The target is a DUF302 domain-containing protein from Brachymonas.

Target sequence: MPLPSYALTVELQRPLSAALADVRQALEAEGLQILHVVELQEGLMPQAPAQQLLALWAPPLADAMQAEPQLGALLPLGAYVVAVAPNHTHVALQDPMLLAAQTRNREVHKACKTLYVSLRRVVDRLMLGPPITF

Starting minibinder: PKKLKERYSEKELKILAKAAAKQIRRNLAEPLSKEEIIDRVILNFRRYDGDTFTKKEIEELLQ

The predicted pose of the binder on its target:
């Protein structure tokens, strides 16, 4: 039996800078905020690829933290965007159902399910591209 | 707003399906099988007005 996934991922055929612009736009469209961008300095990760770590926030997390304050130790939600090749960018968004698995709190589960739907839609936006119309 | 099947002819739906498939292949860094493309075109159409197409229907549109 395979291990549970901890990330929603997509492999984009574009450079890091363009992929990051698309990721920011998709996150905002689905109601997520980028609180911080964390850049790993070369000394922290030898031979590091071009990359960004993103700290994400969304309104359902406030409800979850109010219901279970120690959940804050597992937050904010992470995203990782990394150049695999010049025209290939890997995007990974933390799967909030991993948080849900750590507790029996129903309010946390409800918030995580809402977040999962939003993050799934982010990945779908990136995969499908802009809507096509006549 | 009406569903895609009511708004568009079969010829128009073929154009939309093929355009979606082309865009998806261009966006993703790895080659996709025919079945994988069909699944993603189904998802693409669902985002418009919630239309649900079967794999068979999309396969026919992409011919």
């Amino acid at each position: 039996m395979p291990l549970p996934s901890y990330a929603l991922t997509v492999e984009l055929q574009r450079p890091l800078s363009a992929a990051l612009a698309d990721v920011r736009q998709a996150l905002e469209a689905e109601g997520l905020q980028i609180l911080h961008v964390v850049e790993l300095q070369e000394g922290l990760m030898p031979q590091a690829p071009a990359q960004q770590l993103l700290a994400l926030w969304a309104p359902p997390l406030a409800d979850a933290m109010q219901a279970e304050p120690q959940l804050g130790a597992l937050l904010p939600l992470g995203a990782y965007v990394v150049a695999v090749a010049p025209n290939h960018t890997h995007v990974a968004l933390q799967d909030p159902m991993l948080l849900a698995a750590q507790t029996r709190n129903r309010e946390v589960h409800k918030a995580c399910k809402t977040l999962y739907v939003s993050l799934r839609r982010v990945v779908d936006r990136l995969m499908l591209g802009p809507p096509i119309t006549f | 707003p009406k569903k895609l099947k009511e708004r568009y002819s079969e010829k128009e739906l073929k154009i939309l399906a093929k355009a979606a498939a082309k865009q998806i292949r261009r966006n993703l860094a790895e080659p996709l099988s025919k079945e994988e493309i069909i699944d993603r075109v189904i998802l693409n159409f669902r985002r418009y007005d919630g239309d649900t197409f079967t794999k068979k229907e999309i396969e026919e549109l992409l011919q």

Every structure and every effect on binding described here comes from computation, not from experiment.

Q: What do E12A and A20L, both in the binder's first helix, do to the starting design?

A: The pair is predicted to weaken binding greatly. Glu12 lies against the target's Phe134 and Ala20 only grazes its Ile132, but the variant has no reliable pose. Lost packing or crowding by leucine could be responsible, and the two edits cannot be separated.

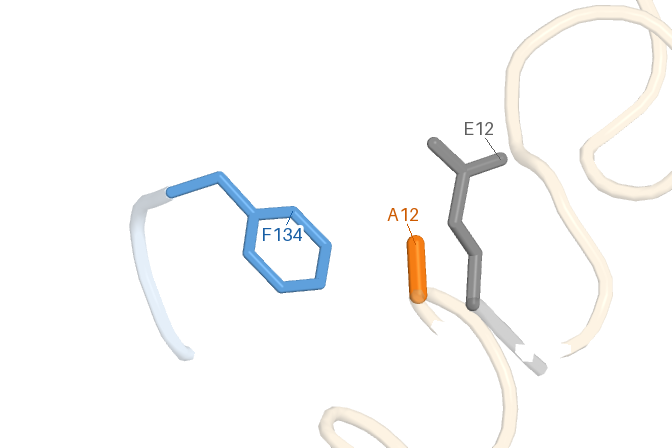
E12A beside the target's Phe134, with the old side chain gray, the new one orange and target residues blue. Dashes in these pictures mark polar contacts in a single prediction; only those that persist from model to model count as bonds in the text.

Q: How does the loop edit A29Q fare?

A: It scores far below the running best, still the starting design. Ala29 forms a backbone-to-backbone hydrogen bond with the target's Glu11 and rests against Glu11, Gln13 and His88. The variant cannot be placed confidently, perhaps because a long polar side chain fits poorly beside this backbone pairing.

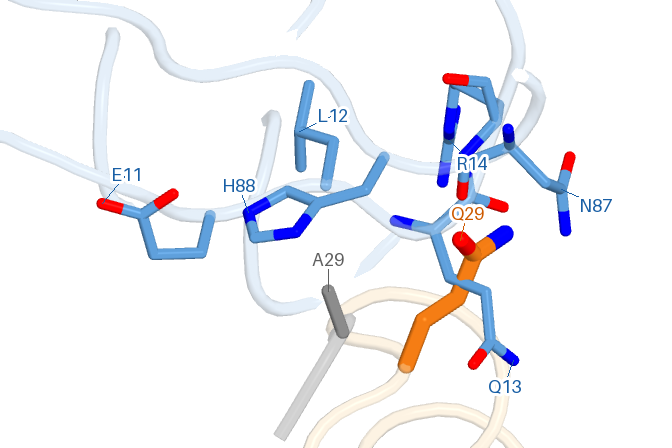
A29Q, laid onto the earlier pose, near the target's Glu11, Gln13 and His88.

Q: What follows from combining N27S and E30D?

A: The predicted effect is negative. Asn27, in the first helix, pairs its backbone with the target's Gln13 and hydrogen-bonds to Arg14 and the Met127 backbone. The binder's loop residue Glu30 hardly reaches the target's Glu11. No dependable pose emerges, and Asn27 seems to have more to lose.

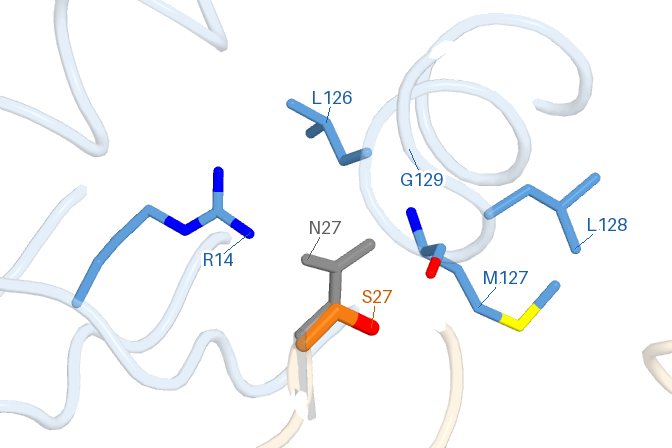
N27S, superimposed on the earlier pose, near the target's Arg14 and Met127.

Q: What does N27S do alone?

A: It is predicted to weaken binding, again leaving the pose uncertain, so E30D is not needed to explain the previous step. Serine is probably too short to bridge the target's Arg14 and Met127 as the asparagine amide does.

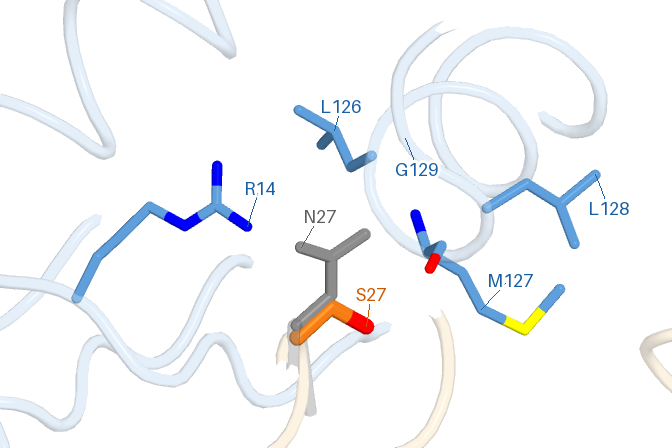
N27S, laid onto the earlier pose, with the target's Arg14, Met127 and Leu128.

Q: How do A29G and S33T compare with the running best?

A: They score below it, with no trustworthy pose. Glycine removes the methyl group that meets the target's Glu11, Gln13 and His88 and may loosen the loop. Ser33 has no lasting target contact, making A29G the likelier cause, though this step does not isolate it.

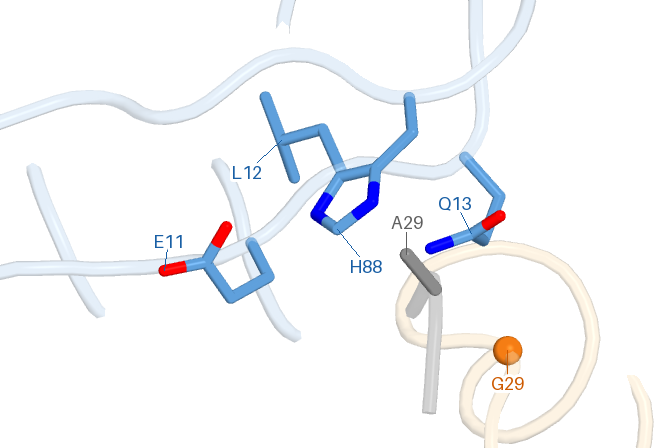
A29G beside the target's Glu11, Gln13 and His88.

Q: What is the effect of Y48V in the second helix?

A: It is predicted to be tolerated, with about the same result, and is not kept. Tyr48 lies on the target's Pro131 and hydrogen-bonds to the Ile132 backbone, and valine does neither. New contacts, from the binder's Leu16 to Thr133 and its Arg47 to Pro131, may compensate.

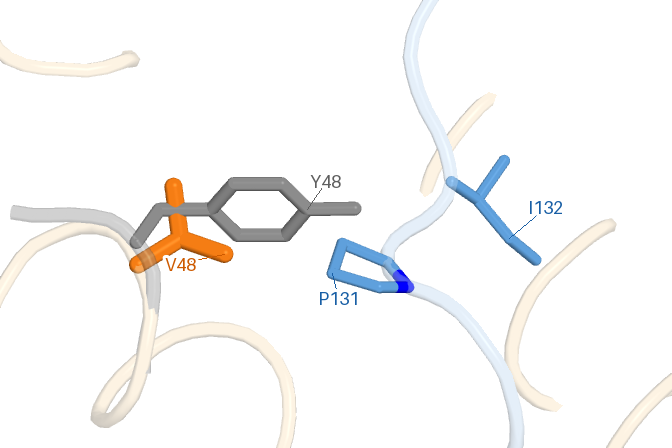
Y48V near the target's Pro131 and Ile132.

Q: What happens with N27V?

A: The variant is predicted to bind much more weakly and has no convincing pose. Valine's side chain cannot hydrogen-bond to the target's Arg14 or Met127 backbone, and its branching is unfavorable in a helix. Together with serine, it suggests that this position needs both reach and polarity.

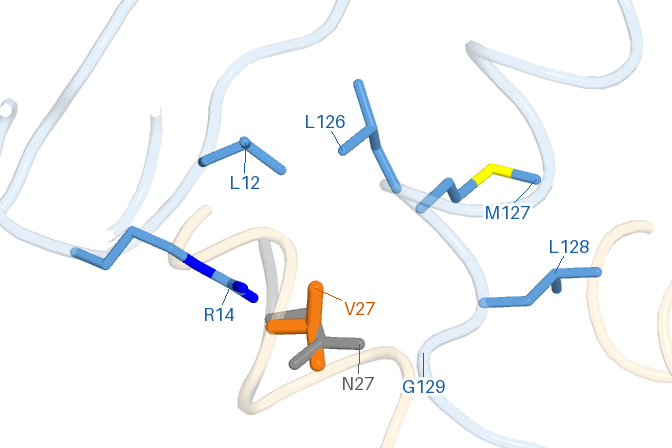
N27V, overlaid on the earlier pose, near the target's Arg14 and Met127.

Q: What does R47Q do in the second helix?

A: It is predicted to be damaging. Arg47 leans on the target's Leu128 and hydrogen-bonds to the backbone of Gly129 and Pro130. With glutamine the pose is uncertain, possibly because it neither reproduces these contacts nor supplies good alternatives.

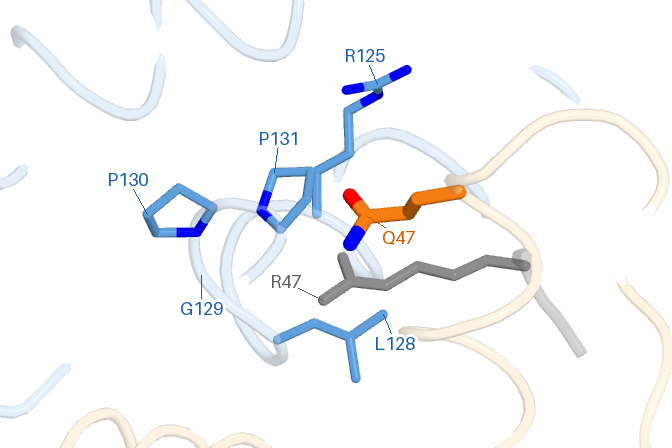
R47Q beside the target's Leu128, Gly129 and Pro130.

Q: How does the combination of L28W and L43E fare?

A: The predicted effect is strongly negative, and no reliable pose is found. Leu28, in the loop, touches the target's Met127, while Leu43, in the second helix, meets Asp124 and Leu128. Tryptophan may be too bulky, and glutamate may be repelled by Asp124. Either or both could matter.

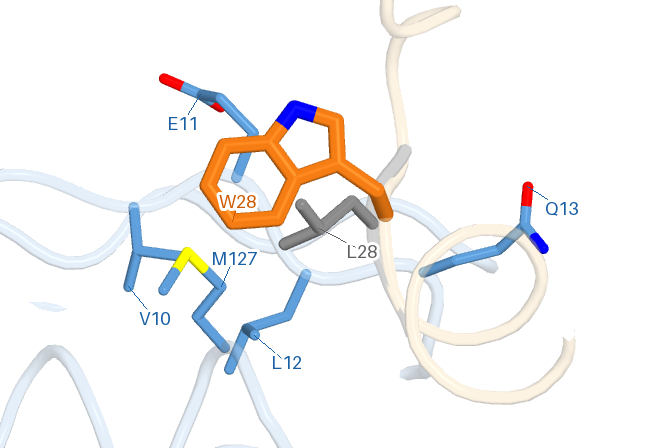
L28W, laid onto the earlier pose, near the target's Leu12 and Met127.

Q: What comes of A29V?

A: It is predicted to strengthen binding and becomes the running best. Valine keeps the backbone bond to the target's Glu11 and the packing on Glu11, Gln13 and His88. The partners are unchanged, so they do not explain the gain. A compact, branched side chain may fill the site better and favor the extended backbone that pairs with a strand.

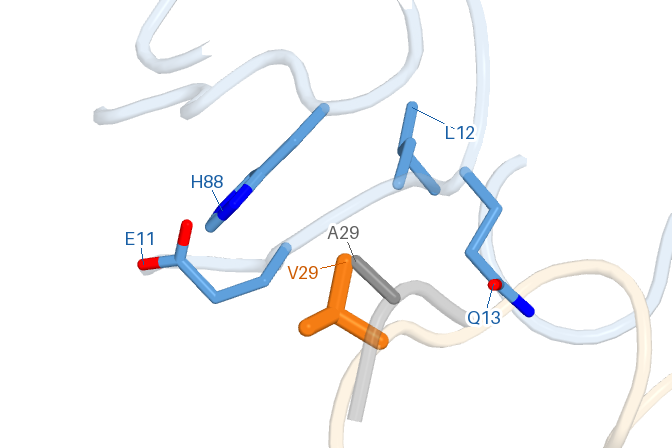
A29V against the target's Glu11, Gln13 and His88.

Q: What do K14R and R47H do to the design carrying Val29?

A: Together they are predicted to be highly advantageous, and both join the running best. Position 14, in the first helix, has no stable target contact before or after. Arg47 touches the target's Leu128 and bonds to the Gly129 backbone, whereas His47 packs against Arg121, Arg125 and Leu128 and bonds to Arg121 through its own backbone.

The binder's Ile24 also gains the target's Met127, while its Gln23 loses Ile132. A flat, largely neutral ring may suit this arginine-rich helix better than another positive charge, although R47H is not tested alone.

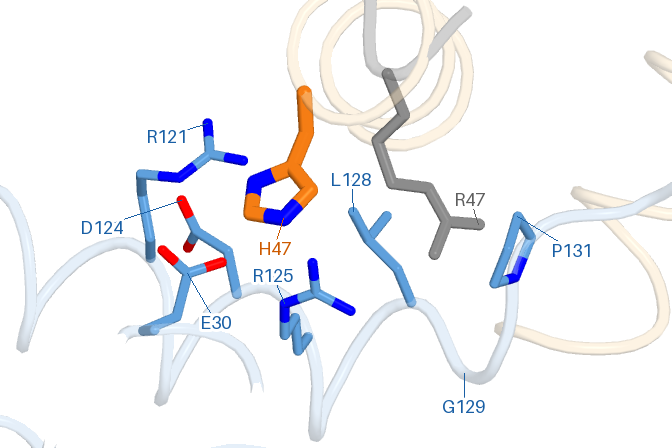
R47H among the target's Arg121, Arg125, Leu128 and Gly129.

Q: What does the charge reversal E30K do?

A: It scores about level with the running best and is not carried forward. The binder's Glu30 just brushes the target's Glu11, and lysine finds no lasting partner. Charge seems to matter little at this edge of the interface.

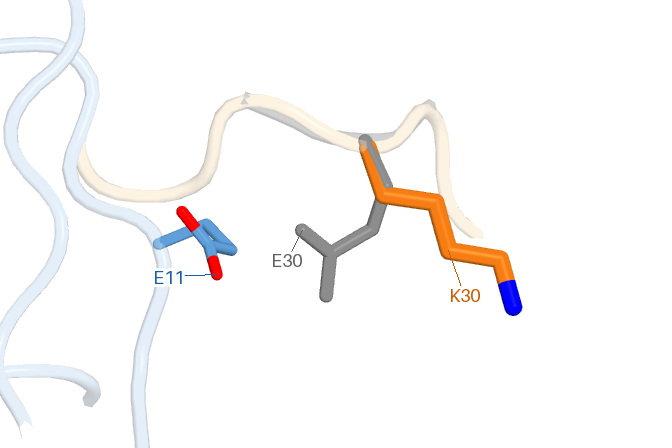
E30K near the target's Glu11.

Q: How does Y48V fare in the current running best?

A: This time it is predicted to weaken binding greatly. Tyr48 now covers the target's Leu128, Pro130 and Pro131 and hydrogen-bonds to the Gly129 backbone, while valine reaches only Pro131. The binder's Ile24 loses Met127, though its Gln23 regains Ile132. Tyrosine has apparently become more important, so an edit's predicted tolerance in one design need not transfer to another.

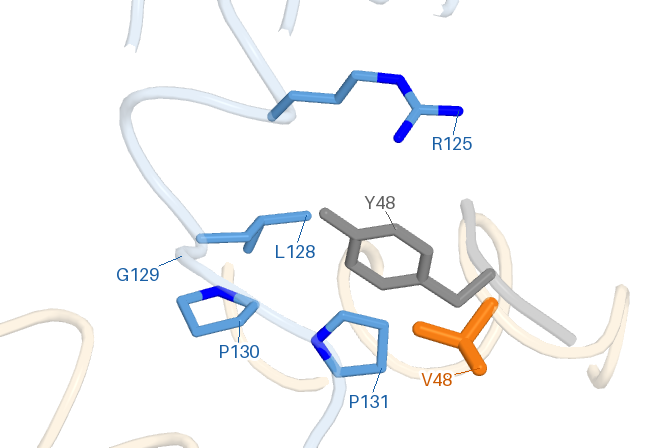
Y48V beside the target's Leu128, Gly129, Pro130 and Pro131.

Q: What is the result of Q23F with Y48R?

A: The pair scores far below the running best and yields no confident placement. Gln23, in the first helix, bonds to the target's backbone at Leu128 and Pro130 and lies against Gly129 and Pro130. Phenylalanine cannot make those bonds, and arginine lacks the ring that Tyr48 lays on the prolines. Each edit's share is unknown.

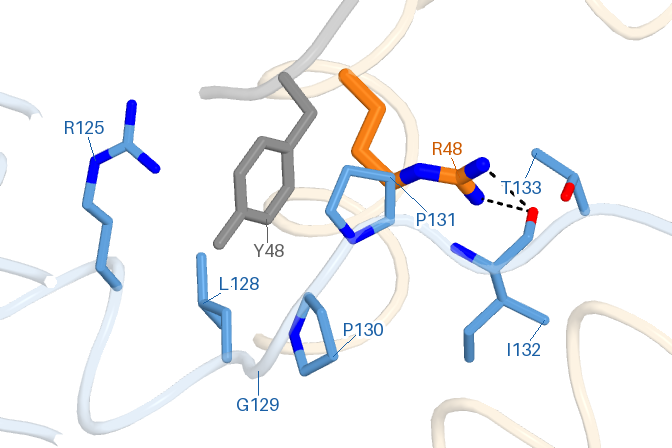
Y48R near the target's Leu128, Pro130 and Pro131.

Q: What does L16Y do in the first helix?

A: It is predicted to be severely damaging. Tyrosine touches the target's Ile132 and Phe134 just as leucine does, but the binder's Ile24 loses Met127. The contacts hardly explain so large a drop, though the bigger ring may shift the helix.

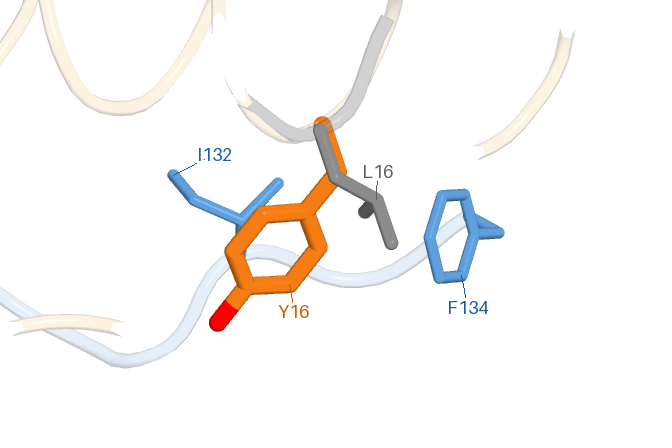
L16Y against the target's Ile132 and Phe134.

Q: How does L43Y compare with the running best?

A: The variant is predicted to bind far more weakly. Leu43 now touches only the target's Asp124. Tyrosine keeps that contact, adds a hydrogen bond to it and reaches Leu128, while the binder's Ile24 loses Met127. The extra bulk may disturb neighboring packing, so added contacts need not mean a better fit.

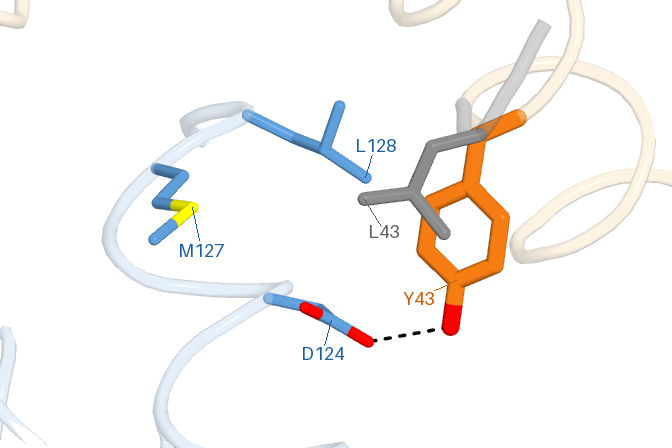
L43Y beside the target's Asp124, Met127 and Leu128.

Q: What is the effect of A19K in the first helix?

A: It is predicted to be tolerated, leaving the running best in place. Like alanine, lysine rests on the target's Ile132, and it adds a hydrogen bond to the Thr133 backbone. The binder's Gln23 also regains Ile132. Restraining a flexible side chain may cost as much as these contacts return.

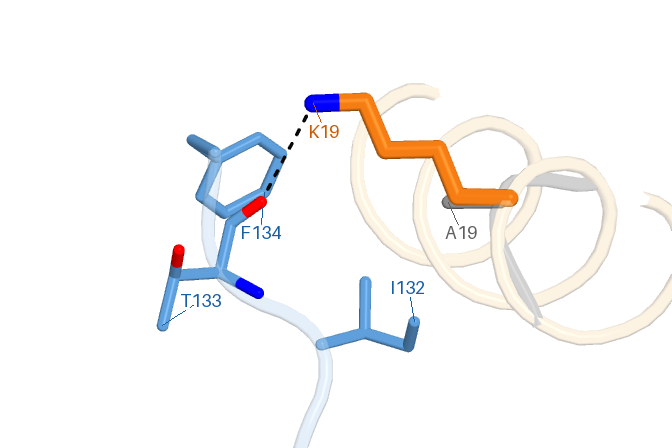
A19K near the target's Ile132, Thr133 and Phe134.

Q: What happens with Y48G?

A: The predicted effect is strongly negative. Glycine gives up the packing on the target's Leu128, Pro130 and Pro131 and the bond to Gly129, and it may destabilize the helix. The binder's Ile24 loses Met127, and new contacts from its Gln23 to Ile132 and its Leu43 to Leu128 evidently do not compensate.

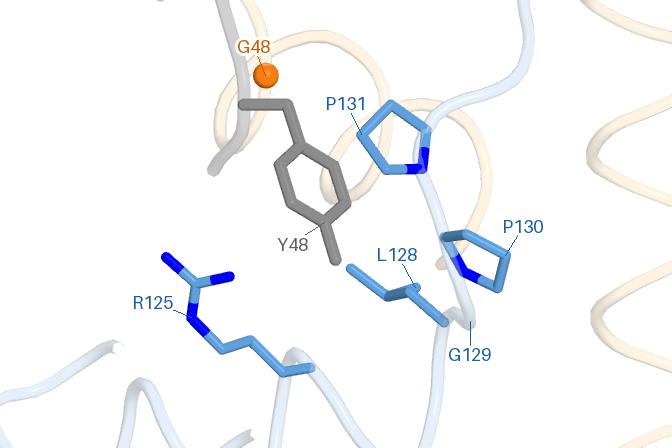
Y48G beside the target's Leu128, Gly129, Pro130 and Pro131.

The best design overall carries K14R, A29V and R47H. It has a confidently modelled interface and scores far above the start.

Final minibinder: PKKLKERYSEKELRILAKAAAKQIRRNLVEPLSKEEIIDRVILNFRHYDGDTFTKKEIEELLQ

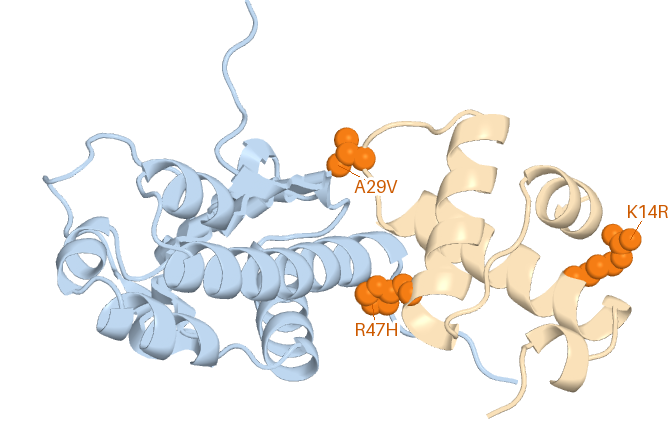
The whole final complex, with the target pale blue, the binder pale orange and side chains that differ from the start as orange spheres.

The predictions favor a binder that pairs its backbone with the target's Glu11 and Gln13, using a compact, branched valine at position 29 and asparagine at 27 to bridge Arg14 and Met127. Its Ile24, Leu28, Arg40 and Asn44 surround the target's Met127 and Leu128. Histidine at 47, introduced alongside Arg14, suits the target's Arg121 and Arg125, and tyrosine at 48 then covers Leu128 and the two prolines. The binder's Gln23 supplies polar bonds to that stretch of backbone, while Tyr8, Glu12, Ile15, Leu16 and Ala19 cradle the target's tail at Ile132 and Phe134.

The predictions argue against serine or valine at binder position 27, glutamine at 29 or 47, tyrosine in place of leucine at 16 or 43, and shrinking Tyr48 once it is fully engaged. Positions 19 and 30 accept lysine, with no predicted gain.